# Fitting an antibody to a charged helical surface

A helical surface that mixes arginines and glutamates with greasy side chains poses a double problem: a binder has to cover the nonpolar parts without leaving the nearby charges short of water or partners. Here that surface belongs to an FCD domain-containing protein from Paraburkholderia, and the binder is an antibody Fv.

Target sequence: MERLFLTRSRAIEKIMVRRRVVSDALDDRHATDTDALRAELAELERMLLDVRAGRANEFVIHESVAQHCFVMPD

Starting antibody: VH: EVQLVQSGAEVKKPGASVKVSCKASGYTFTDHAMHWVRQAPGQGLEWIGGIFPGSGNTFYRRKFQGRVTMTADTSTSTVYMELSSLRSEDTAVYYCARNLDFSWNFEYWGQGTLVTVSS VL: DVQVTQSPSSLSASVGDRVTITCRSSESLLEELLELLVSWYLHKPGKAPQLLIYEASNRASGVPDRFSGSGSGTDFTLTISSLQPEDFATYYCQQDNFLDVTFGQGTKVEIK

Modelled complex:
Amino acid sequence: MERLFLTRSRAIEKIMVRRRVVSDALDDRHATDTDALRAELAELERMLLDVRAGRANEFVIHESVAQHCFVMPD
Amino acid sequence: EVQLVQSGAEVKKPGASVKVSCKASGYTFTDHAMHWVRQAPGQGLEWIGGIFPGSGNTFYRRKFQGRVTMTADTSTSTVYMELSSLRSEDTAVYYCARNLDFSWNFEYWGQGTLVTVSS
Amino acid sequence: DVQVTQSPSSLSASVGDRVTITCRSSESLLEELLELLVSWYLHKPGKAPQLLIYEASNRASGVPDRFSGSGSGTDFTLTISSLQPEDFATYYCQQDNFLDVTFGQGTKVEIK
Repeated sequence: MERLFLTRSRAIEKIMVRRRVVSDALDDRHATDTDALRAELAELERMLLDVRAGRANEFVIHESVAQHCFVMPD
Repeated sequence: EVQLVQSGAEVKKPGASVKVSCKASGYTFTDHAMHWVRQAPGQGLEWIGGIFPGSGNTFYRRKFQGRVTMTADTSTSTVYMELSSLRSEDTAVYYCARNLDFSWNFEYWGQGTLVTVSS
Repeated sequence: DVQVTQSPSSLSASVGDRVTITCRSSESLLEELLELLVSWYLHKPGKAPQLLIYEASNRASGVPDRFSGSGSGTDFTLTISSLQPEDFATYYCQQDNFLDVTFGQGTKVEIK
């Protein structure tokens, strides 16, 4: 598991980039496992709002490897 | 204080491209996304897209995908928006805008750049 | 595509009137989160837009107390409790969809 230390802006960007990947996969006309993708999308959106608000200062993004992200103090 | 200063008005012919600049000051340039919003005469506000200046990652409204390119120059704290294949309906005032700290609400705006597309 | 619809498109009012503008979002997947994503702006010709309300109900810095926002679900309201001469302008609601931002079509508030 990779560990990343990010500014809040960089953390927000990272969640949004992953959200775009999931959203694009849902728009694929060949998509077949849409329930799991919708669940991940909802989780990413909740995570994004919690990080924006300062309610969460760590999260995990699952790409090729799991990345454990820590938001540095402002 | 945060300031966003845009380049001057442009007059273009249909089919041309326009590149508008937005120079930021008063904050750490790479800590915030920069957005572009336009208003055509008699129309409402229309969001075009934005850029994360540190990485260069962009996100565009689907309508503009393929015609808009946004770039950032961190050495000058300047964002650029280029719109190609101009049509008369692209005549508008173009604004750069910075989001509030951690939300996607536009607290700070440039003065606007009038782009006129006429034959 | 998310649609954000304002009502009314225009209205005429006098100084001192209470004005109410509504905003409705078509987005249902974000319904529980929409109040965190909605903002209101004031816009006058020749000037940049001005943020009035963010997260549905929070006044931006320097915005007078006569401006208030409310709402939940997909329906949101901007209220001006006592209209002033400087408040004649076009008002926009805005929804943040993370990597896409949608403005309502605007509500023009004109002097009666």

Every structure is computed, and every effect comes from comparing modelled interfaces rather than from measurement. Residues are numbered sequentially along each chain, not by an antibody convention. Each design is built on the best one so far, called the parent sequence, and judged against it.

## Design 1

Q: Is the antibody a worse binder after heavy-chain F59Q/S103Y and light-chain D96Y?

A: Yes, it is predicted to bind far worse, and the replacements are dropped. In the parent sequence, light-chain Asp96 forms a salt bridge with target Arg52, while heavy-chain Phe59 and Ser103 graze target Arg20 and Arg52, respectively. The variant cannot be placed reliably on the target. Losing the charge pair may contribute, but the three effects cannot be separated here.

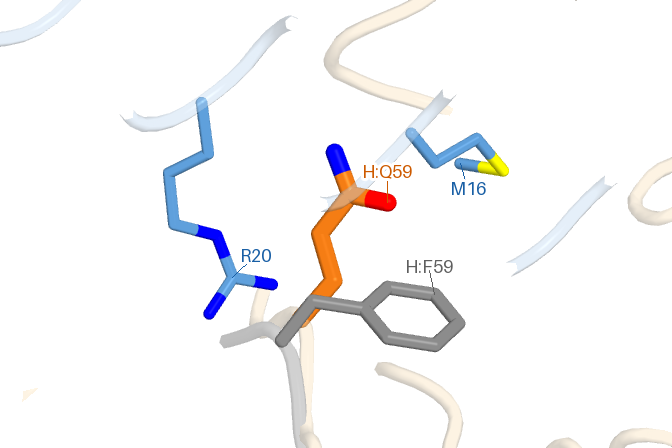
Heavy-chain F59Q near target Met16 and Arg20, with the old side chain gray, the new one orange and target residues blue. These views use one predicted model apiece and draw its polar contacts as dashes; some don't hold up in repeat predictions, and the text doesn't count them.

## Design 2

Q: What does heavy-chain F102Y do to affinity?

A: Predicted affinity holds steady, so the parent sequence stays. Phenylalanine rests against target Arg8, Ile12 and Arg52. Tyrosine loses the isoleucine but keeps both arginines, suggesting that either flat ring can lie against their long side chains.

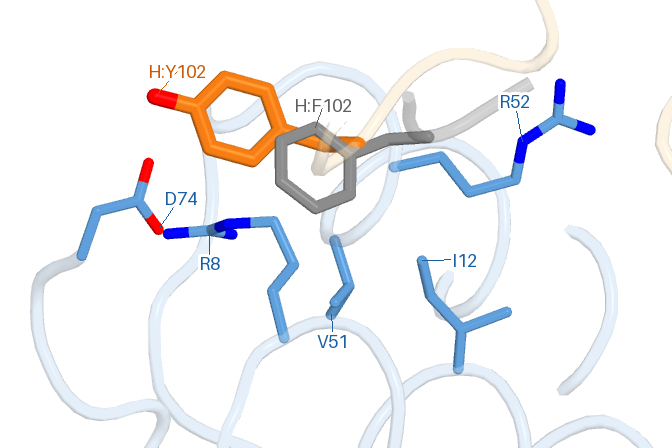
Heavy-chain F102Y among target Arg8, Ile12 and Arg52.

## Design 3

Q: Should we worry about binding after heavy-chain D31S?

A: No, predicted binding is about the same, and Asp31 is retained. Both residues hydrogen-bond to target Ser9 through their backbone, an interaction that needs no carboxylate.

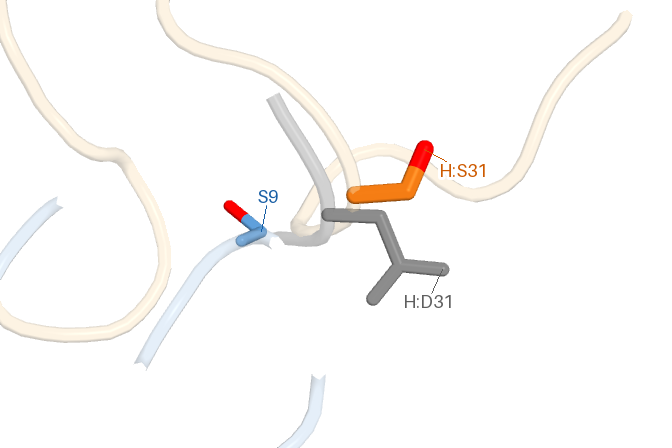
Heavy-chain D31S beside target Ser9.

## Design 4

Q: How would heavy-chain H32Q change the interaction?

A: The prediction shows no meaningful change, so the parent sequence stands. Histidine and glutamine each only brush target Ser9, which seems to leave little to gain or lose.

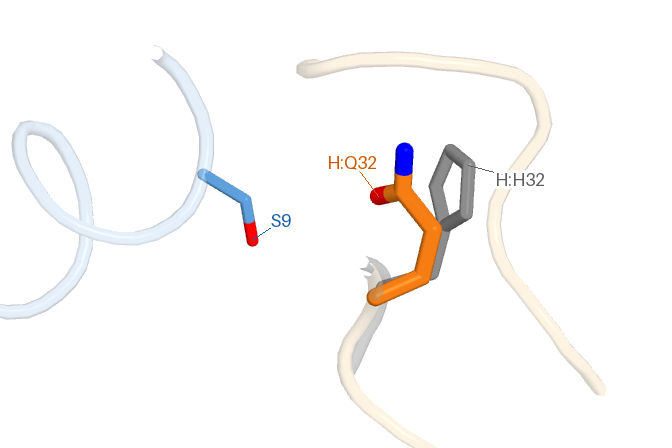
Heavy-chain H32Q near target Ser9.

## Design 5

Q: Could light-chain L30Y cost the antibody some of its grip?

A: No, the modelled grip stays much as before, and Leu30 is kept. Leucine hardly reaches target Glu45, whereas tyrosine lies against it and adds a hydrogen bond. That bond may simply replace one the glutamate would otherwise make with water.

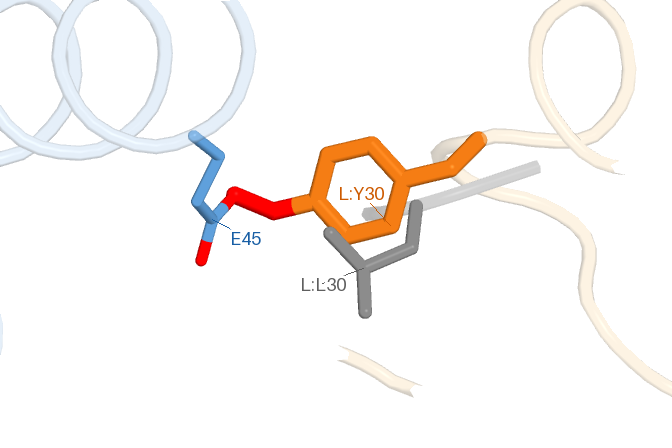
Light-chain L30Y beside target Glu45.

## Design 6

Q: Does the heavy-chain F59A variant bind more tightly than the parent sequence?

A: No, predicted binding is far weaker, and Phe59 stays. The ring makes only glancing contact with target Arg20, yet the alanine variant has no dependable binding pose. So slight a contact does not explain the loss; the ring may support neighbouring loops. Its removal could also account for design 1.

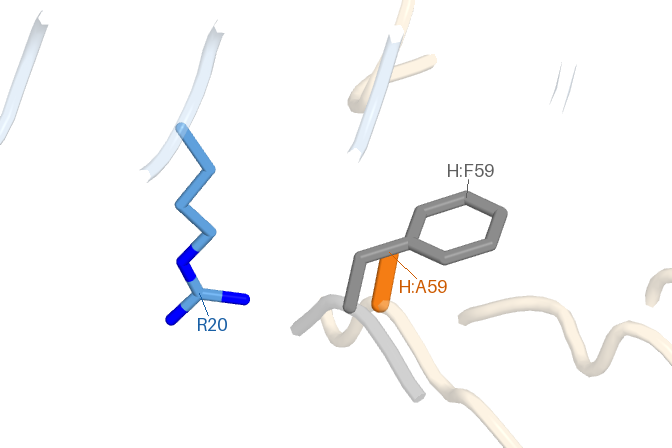
Heavy-chain F59A near target Arg20.

## Design 7

Q: Is the antibody a worse binder after light-chain F98Y?

A: No, it is predicted to bind about equally, and the parent sequence is kept. Phenylalanine sits among target Arg19, Glu45, Leu48 and Leu49. Tyrosine gives up the arginine, keeps the rest and hydrogen-bonds to the glutamate. Both rings cover the leucines, which may be what matters.

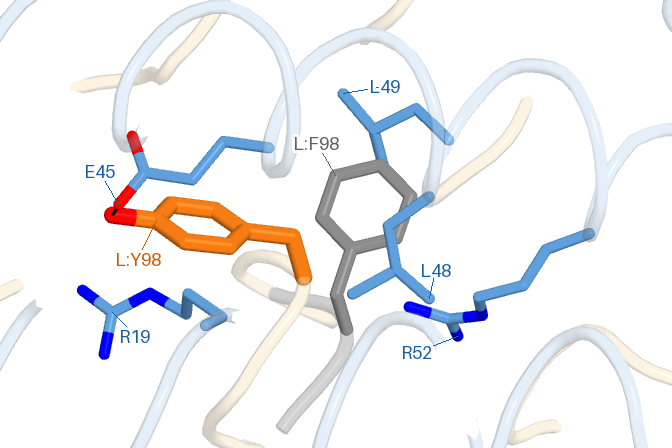
Light-chain F98Y near target Arg19, Glu45, Leu48 and Leu49, with the old binder laid onto the new pose.

## Design 8

Q: What do heavy-chain F52G/S103N and light-chain F98L do to affinity?

A: They lower predicted affinity sharply and are discarded. Beforehand, heavy-chain Phe52 covers target Glu13 and Met16, heavy-chain Ser103 skims target Arg52, and light-chain Phe98 covers the patch around target Leu48 and Leu49. Afterwards, no trustworthy complex emerges. Removing two interface rings is a plausible cause, though no single replacement can be blamed.

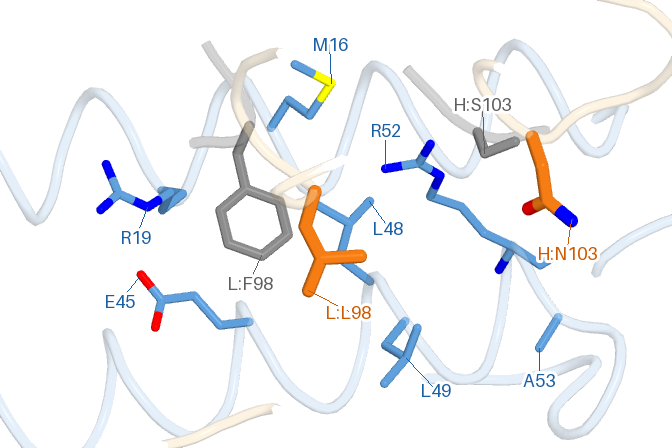
Light-chain F98L and heavy-chain S103N near target Arg19, Glu45, Leu48, Leu49 and Arg52.

## Design 9

Q: Should we worry about binding after heavy-chain S103E?

A: No, it seems to leave predicted binding alone, and it is not carried forward. Like serine, glutamate only grazes target Arg52, while heavy-chain Phe102 loses its packing against that arginine. Placing opposite charges near each other does not guarantee a salt bridge.

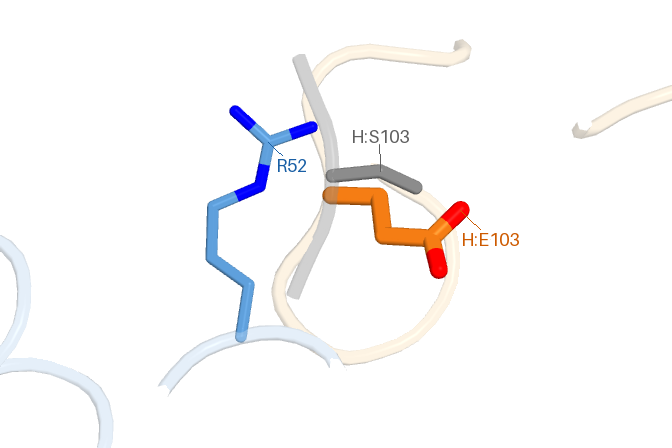
Heavy-chain S103E beside target Arg52.

## Design 10

Q: How would heavy-chain A33W change the interaction?

A: It is predicted to strengthen it, and this design becomes the parent sequence. Alanine makes no lasting contact, but tryptophan reaches target Met16. Heavy-chain Phe52 trades that methionine for target Ser9, and heavy-chain Phe59 settles against target Arg20. The large ring probably fills space that alanine leaves empty, offering a good surface to the flexible, nonpolar methionine.

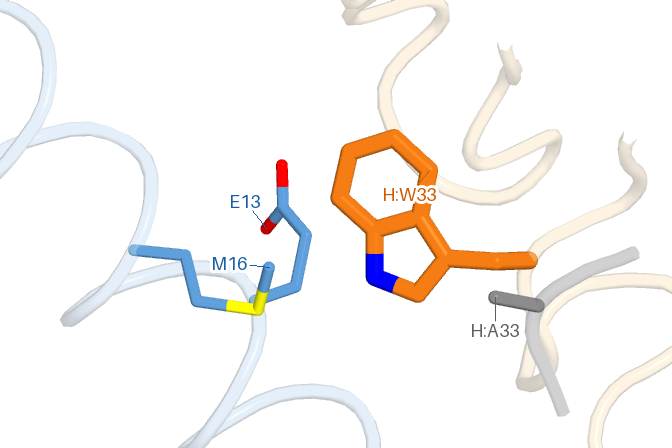
Heavy-chain A33W near target Glu13 and Met16.

## Design 11

Q: Could heavy-chain D31Y cost the antibody some of its grip?

A: Yes, the modelled grip loosens greatly, so Asp31 remains. Its backbone hydrogen-bonds to target Ser9, whereas the tyrosine variant finds no convincing placement. Since serine is tolerated in design 3, bulk is a likelier problem than lost charge, although the parent sequence has changed since then.

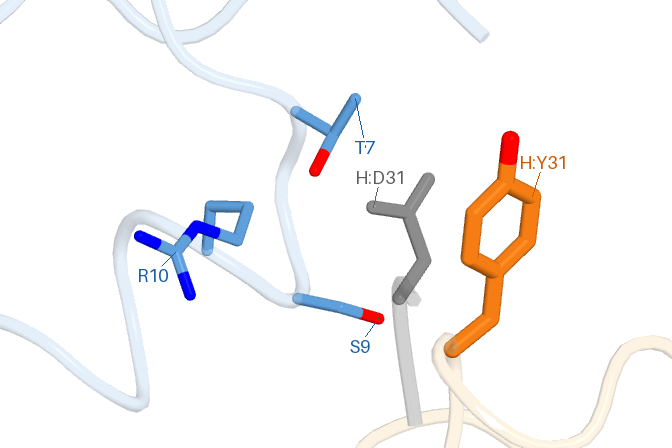
Heavy-chain D31Y near target Thr7, Ser9 and Arg10.

## Design 12

Q: Does the heavy-chain F102D variant bind more tightly than the parent sequence?

A: No, predicted binding is weaker, and Phe102 is retained. The ring now contacts target Arg8, Ser9, Ile12 and Arg52. Aspartate keeps only Arg8, with which it forms a salt bridge, and Ile12. Elsewhere, heavy-chain Asp31 pairs with target Arg10 and light-chain Leu99 meets target Arg19. These gains apparently cannot replace the broad surface that phenylalanine or tyrosine provides.

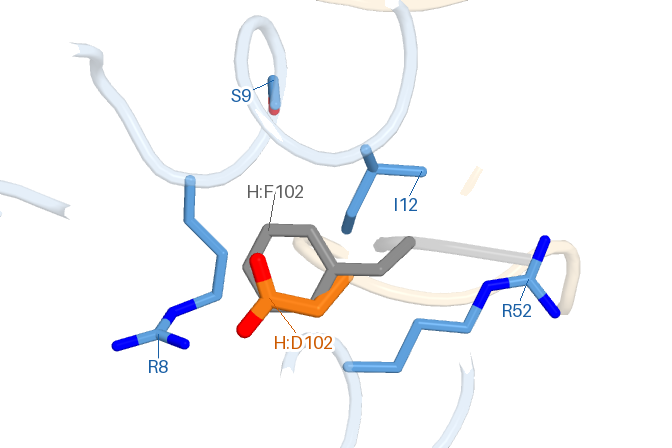
Heavy-chain F102D among target Arg8, Ser9, Ile12 and Arg52.

## Design 13

Q: Is the antibody a worse binder after heavy-chain N57T/S103P and light-chain V101Y?

A: No, it is predicted to bind far better, and all three replacements enter the parent sequence. Heavy-chain Thr57 preserves asparagine's hydrogen bond to target Glu13 and also presses against that residue. Heavy-chain Pro103 gives up serine's contact with target Arg52, and light-chain position 101 has no steady target contact before or after.

Their neighbours rearrange. Heavy-chain Asp101 gains a hydrogen bond to target Ser9, heavy-chain Phe102 moves from target Ile12 to Ala53, and heavy-chain Trp104 moves from target Met16 to Ile12. Light-chain Leu36 leaves target Leu49. Proline restricts the backbone and may reshape the third heavy-chain binding loop, but the credit belongs to the set.

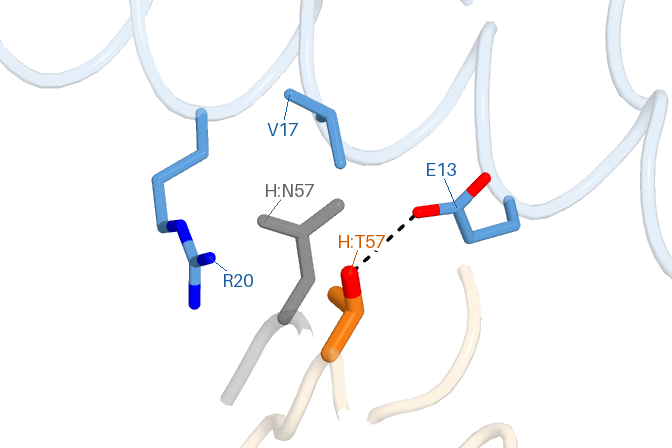
Heavy-chain N57T near target Glu13, Val17 and Arg20.

## Design 14

Q: What does heavy-chain P53V do to affinity?

A: It raises predicted affinity and joins the parent sequence. Neither proline nor valine touches the target consistently, and light-chain Phe98 loses a contact with target Met16, so the contacts do not explain the gain. Valine may let the surrounding loop settle more comfortably.

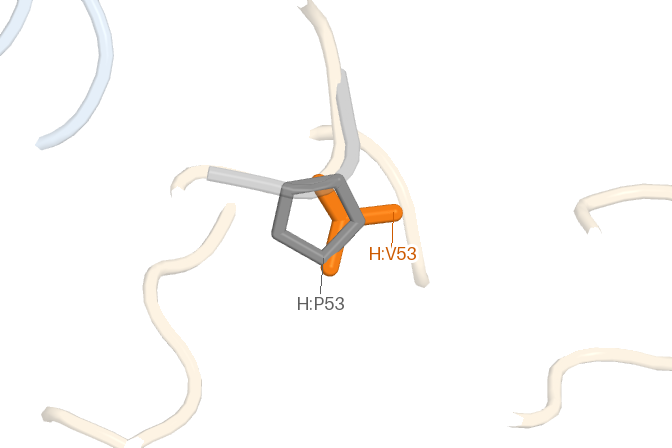
Heavy-chain P53V, with no target residue close enough to be drawn.

## Design 15

Q: Should we worry about binding after heavy-chain T57R?

A: Yes, binding is predicted to worsen greatly, and Thr57 stays. Arginine exchanges threonine's hydrogen bond to target Glu13 for a salt bridge and reaches target Val17, but it also brings positive charge close to target Arg20. Heavy-chain Asp101 loses its hydrogen bond to the backbone of target Ser9.

Heavy-chain Trp33 and light-chain Leu36 gain packing with target Ile12 and Leu49, respectively, and light-chain Glu55 pairs with target Arg55. Repulsion and the disturbed fit seem to outweigh these additions.

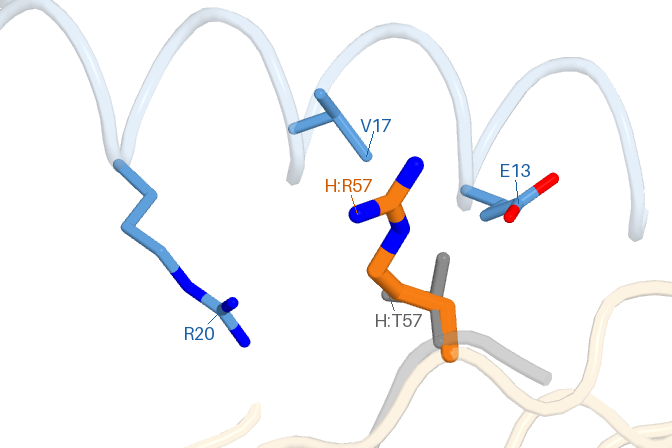
Heavy-chain T57R near target Glu13, Val17 and Arg20.

## Design 16

Q: How would light-chain E55D change the interaction?

A: It is expected to make little difference, so Glu55 is kept. Glutamate brushes target Ala53, and the shorter aspartate brushes target Arg52. The charge is conserved and the contact remains marginal.

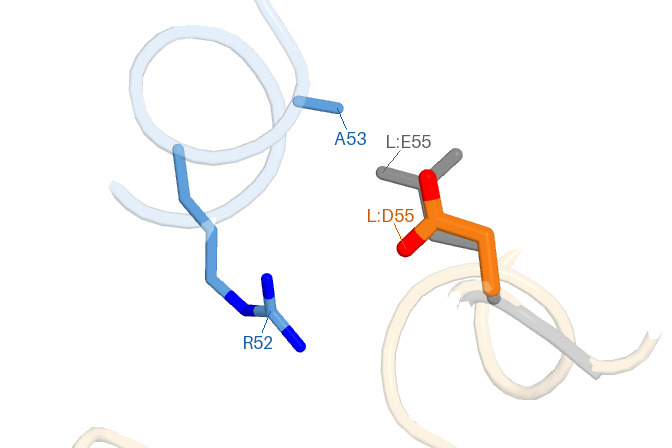
Light-chain E55D near target Arg52 and Ala53.

## Design 17

Q: Could heavy-chain T57D cost the antibody some of its grip?

A: Yes, the predicted grip is far looser, and the parent sequence stands. Threonine can donate a hydrogen bond to target Glu13, whereas aspartate loses that bond and confronts the glutamate with a like charge. Heavy-chain Phe102 also leaves target Asp74. The aspartate and heavy-chain Phe59 reach target Val17, and heavy-chain Trp33 gains target Ile12 and Met16, but this packing apparently cannot offset the charge mismatch.

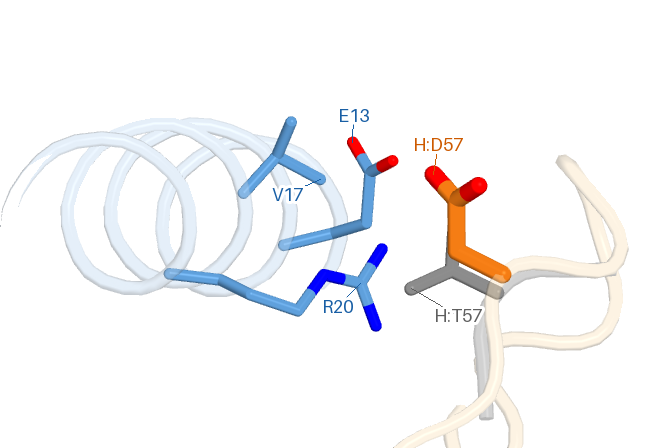
Heavy-chain T57D near target Glu13, Val17 and Arg20.

## What the predictions favor

The best overall is design 14, which carries heavy-chain A33W/P53V/N57T/S103P and light-chain V101Y. It is predicted to bind far better than the starting antibody, with a confidently modelled interface.

Final antibody: VH: EVQLVQSGAEVKKPGASVKVSCKASGYTFTDHWMHWVRQAPGQGLEWIGGIFVGSGTTFYRRKFQGRVTMTADTSTSTVYMELSSLRSEDTAVYYCARNLDFPWNFEYWGQGTLVTVSS VL: DVQVTQSPSSLSASVGDRVTITCRSSESLLEELLELLVSWYLHKPGKAPQLLIYEASNRASGVPDRFSGSGSGTDFTLTISSLQPEDFATYYCQQDNFLDYTFGQGTKVEIK

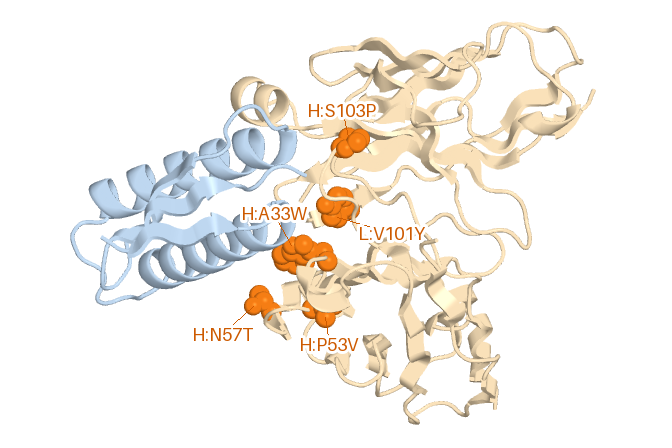
The whole final complex, with the target pale blue, the binder pale orange and the side chains that differ from the start as orange spheres.

The predictions favor broad aromatic cover of the target's helices. In the final complex, heavy-chain Trp33 and Phe52 lie over target Ser9 and Glu13, and heavy-chain Phe59 meets target Met16 and Arg20. Heavy-chain Trp104 spans target Arg8, Ser9, Ile12 and Arg52, while heavy-chain Phe102 rests against target Asp74. Light-chain Phe98 and Leu99 together cover the nonpolar patch of target Ile12, Met16, Leu48 and Leu49. In the starting antibody, tyrosine serves about as well as phenylalanine at heavy-chain 102 and light-chain 98.

Among these rings, the favored design holds compact polar partners: heavy-chain Ser55 and Thr57 for target Glu13, heavy-chain Asp101 for target Ser9 and the backbone of Arg8, and light-chain Asp96 for target Arg52. Away from direct contact, valine is preferred to proline at heavy-chain 53. Heavy-chain Pro103 and light-chain Tyr101 are supported only as a set with heavy-chain Thr57.

The predictions argue against stripping the ring from heavy-chain 59 or 102, and against a bulky tyrosine at heavy-chain 31. They also disfavor both charges tried at heavy-chain 57, where a small, neutral hydrogen-bond donor seems best suited to sit near both target Glu13 and Arg20.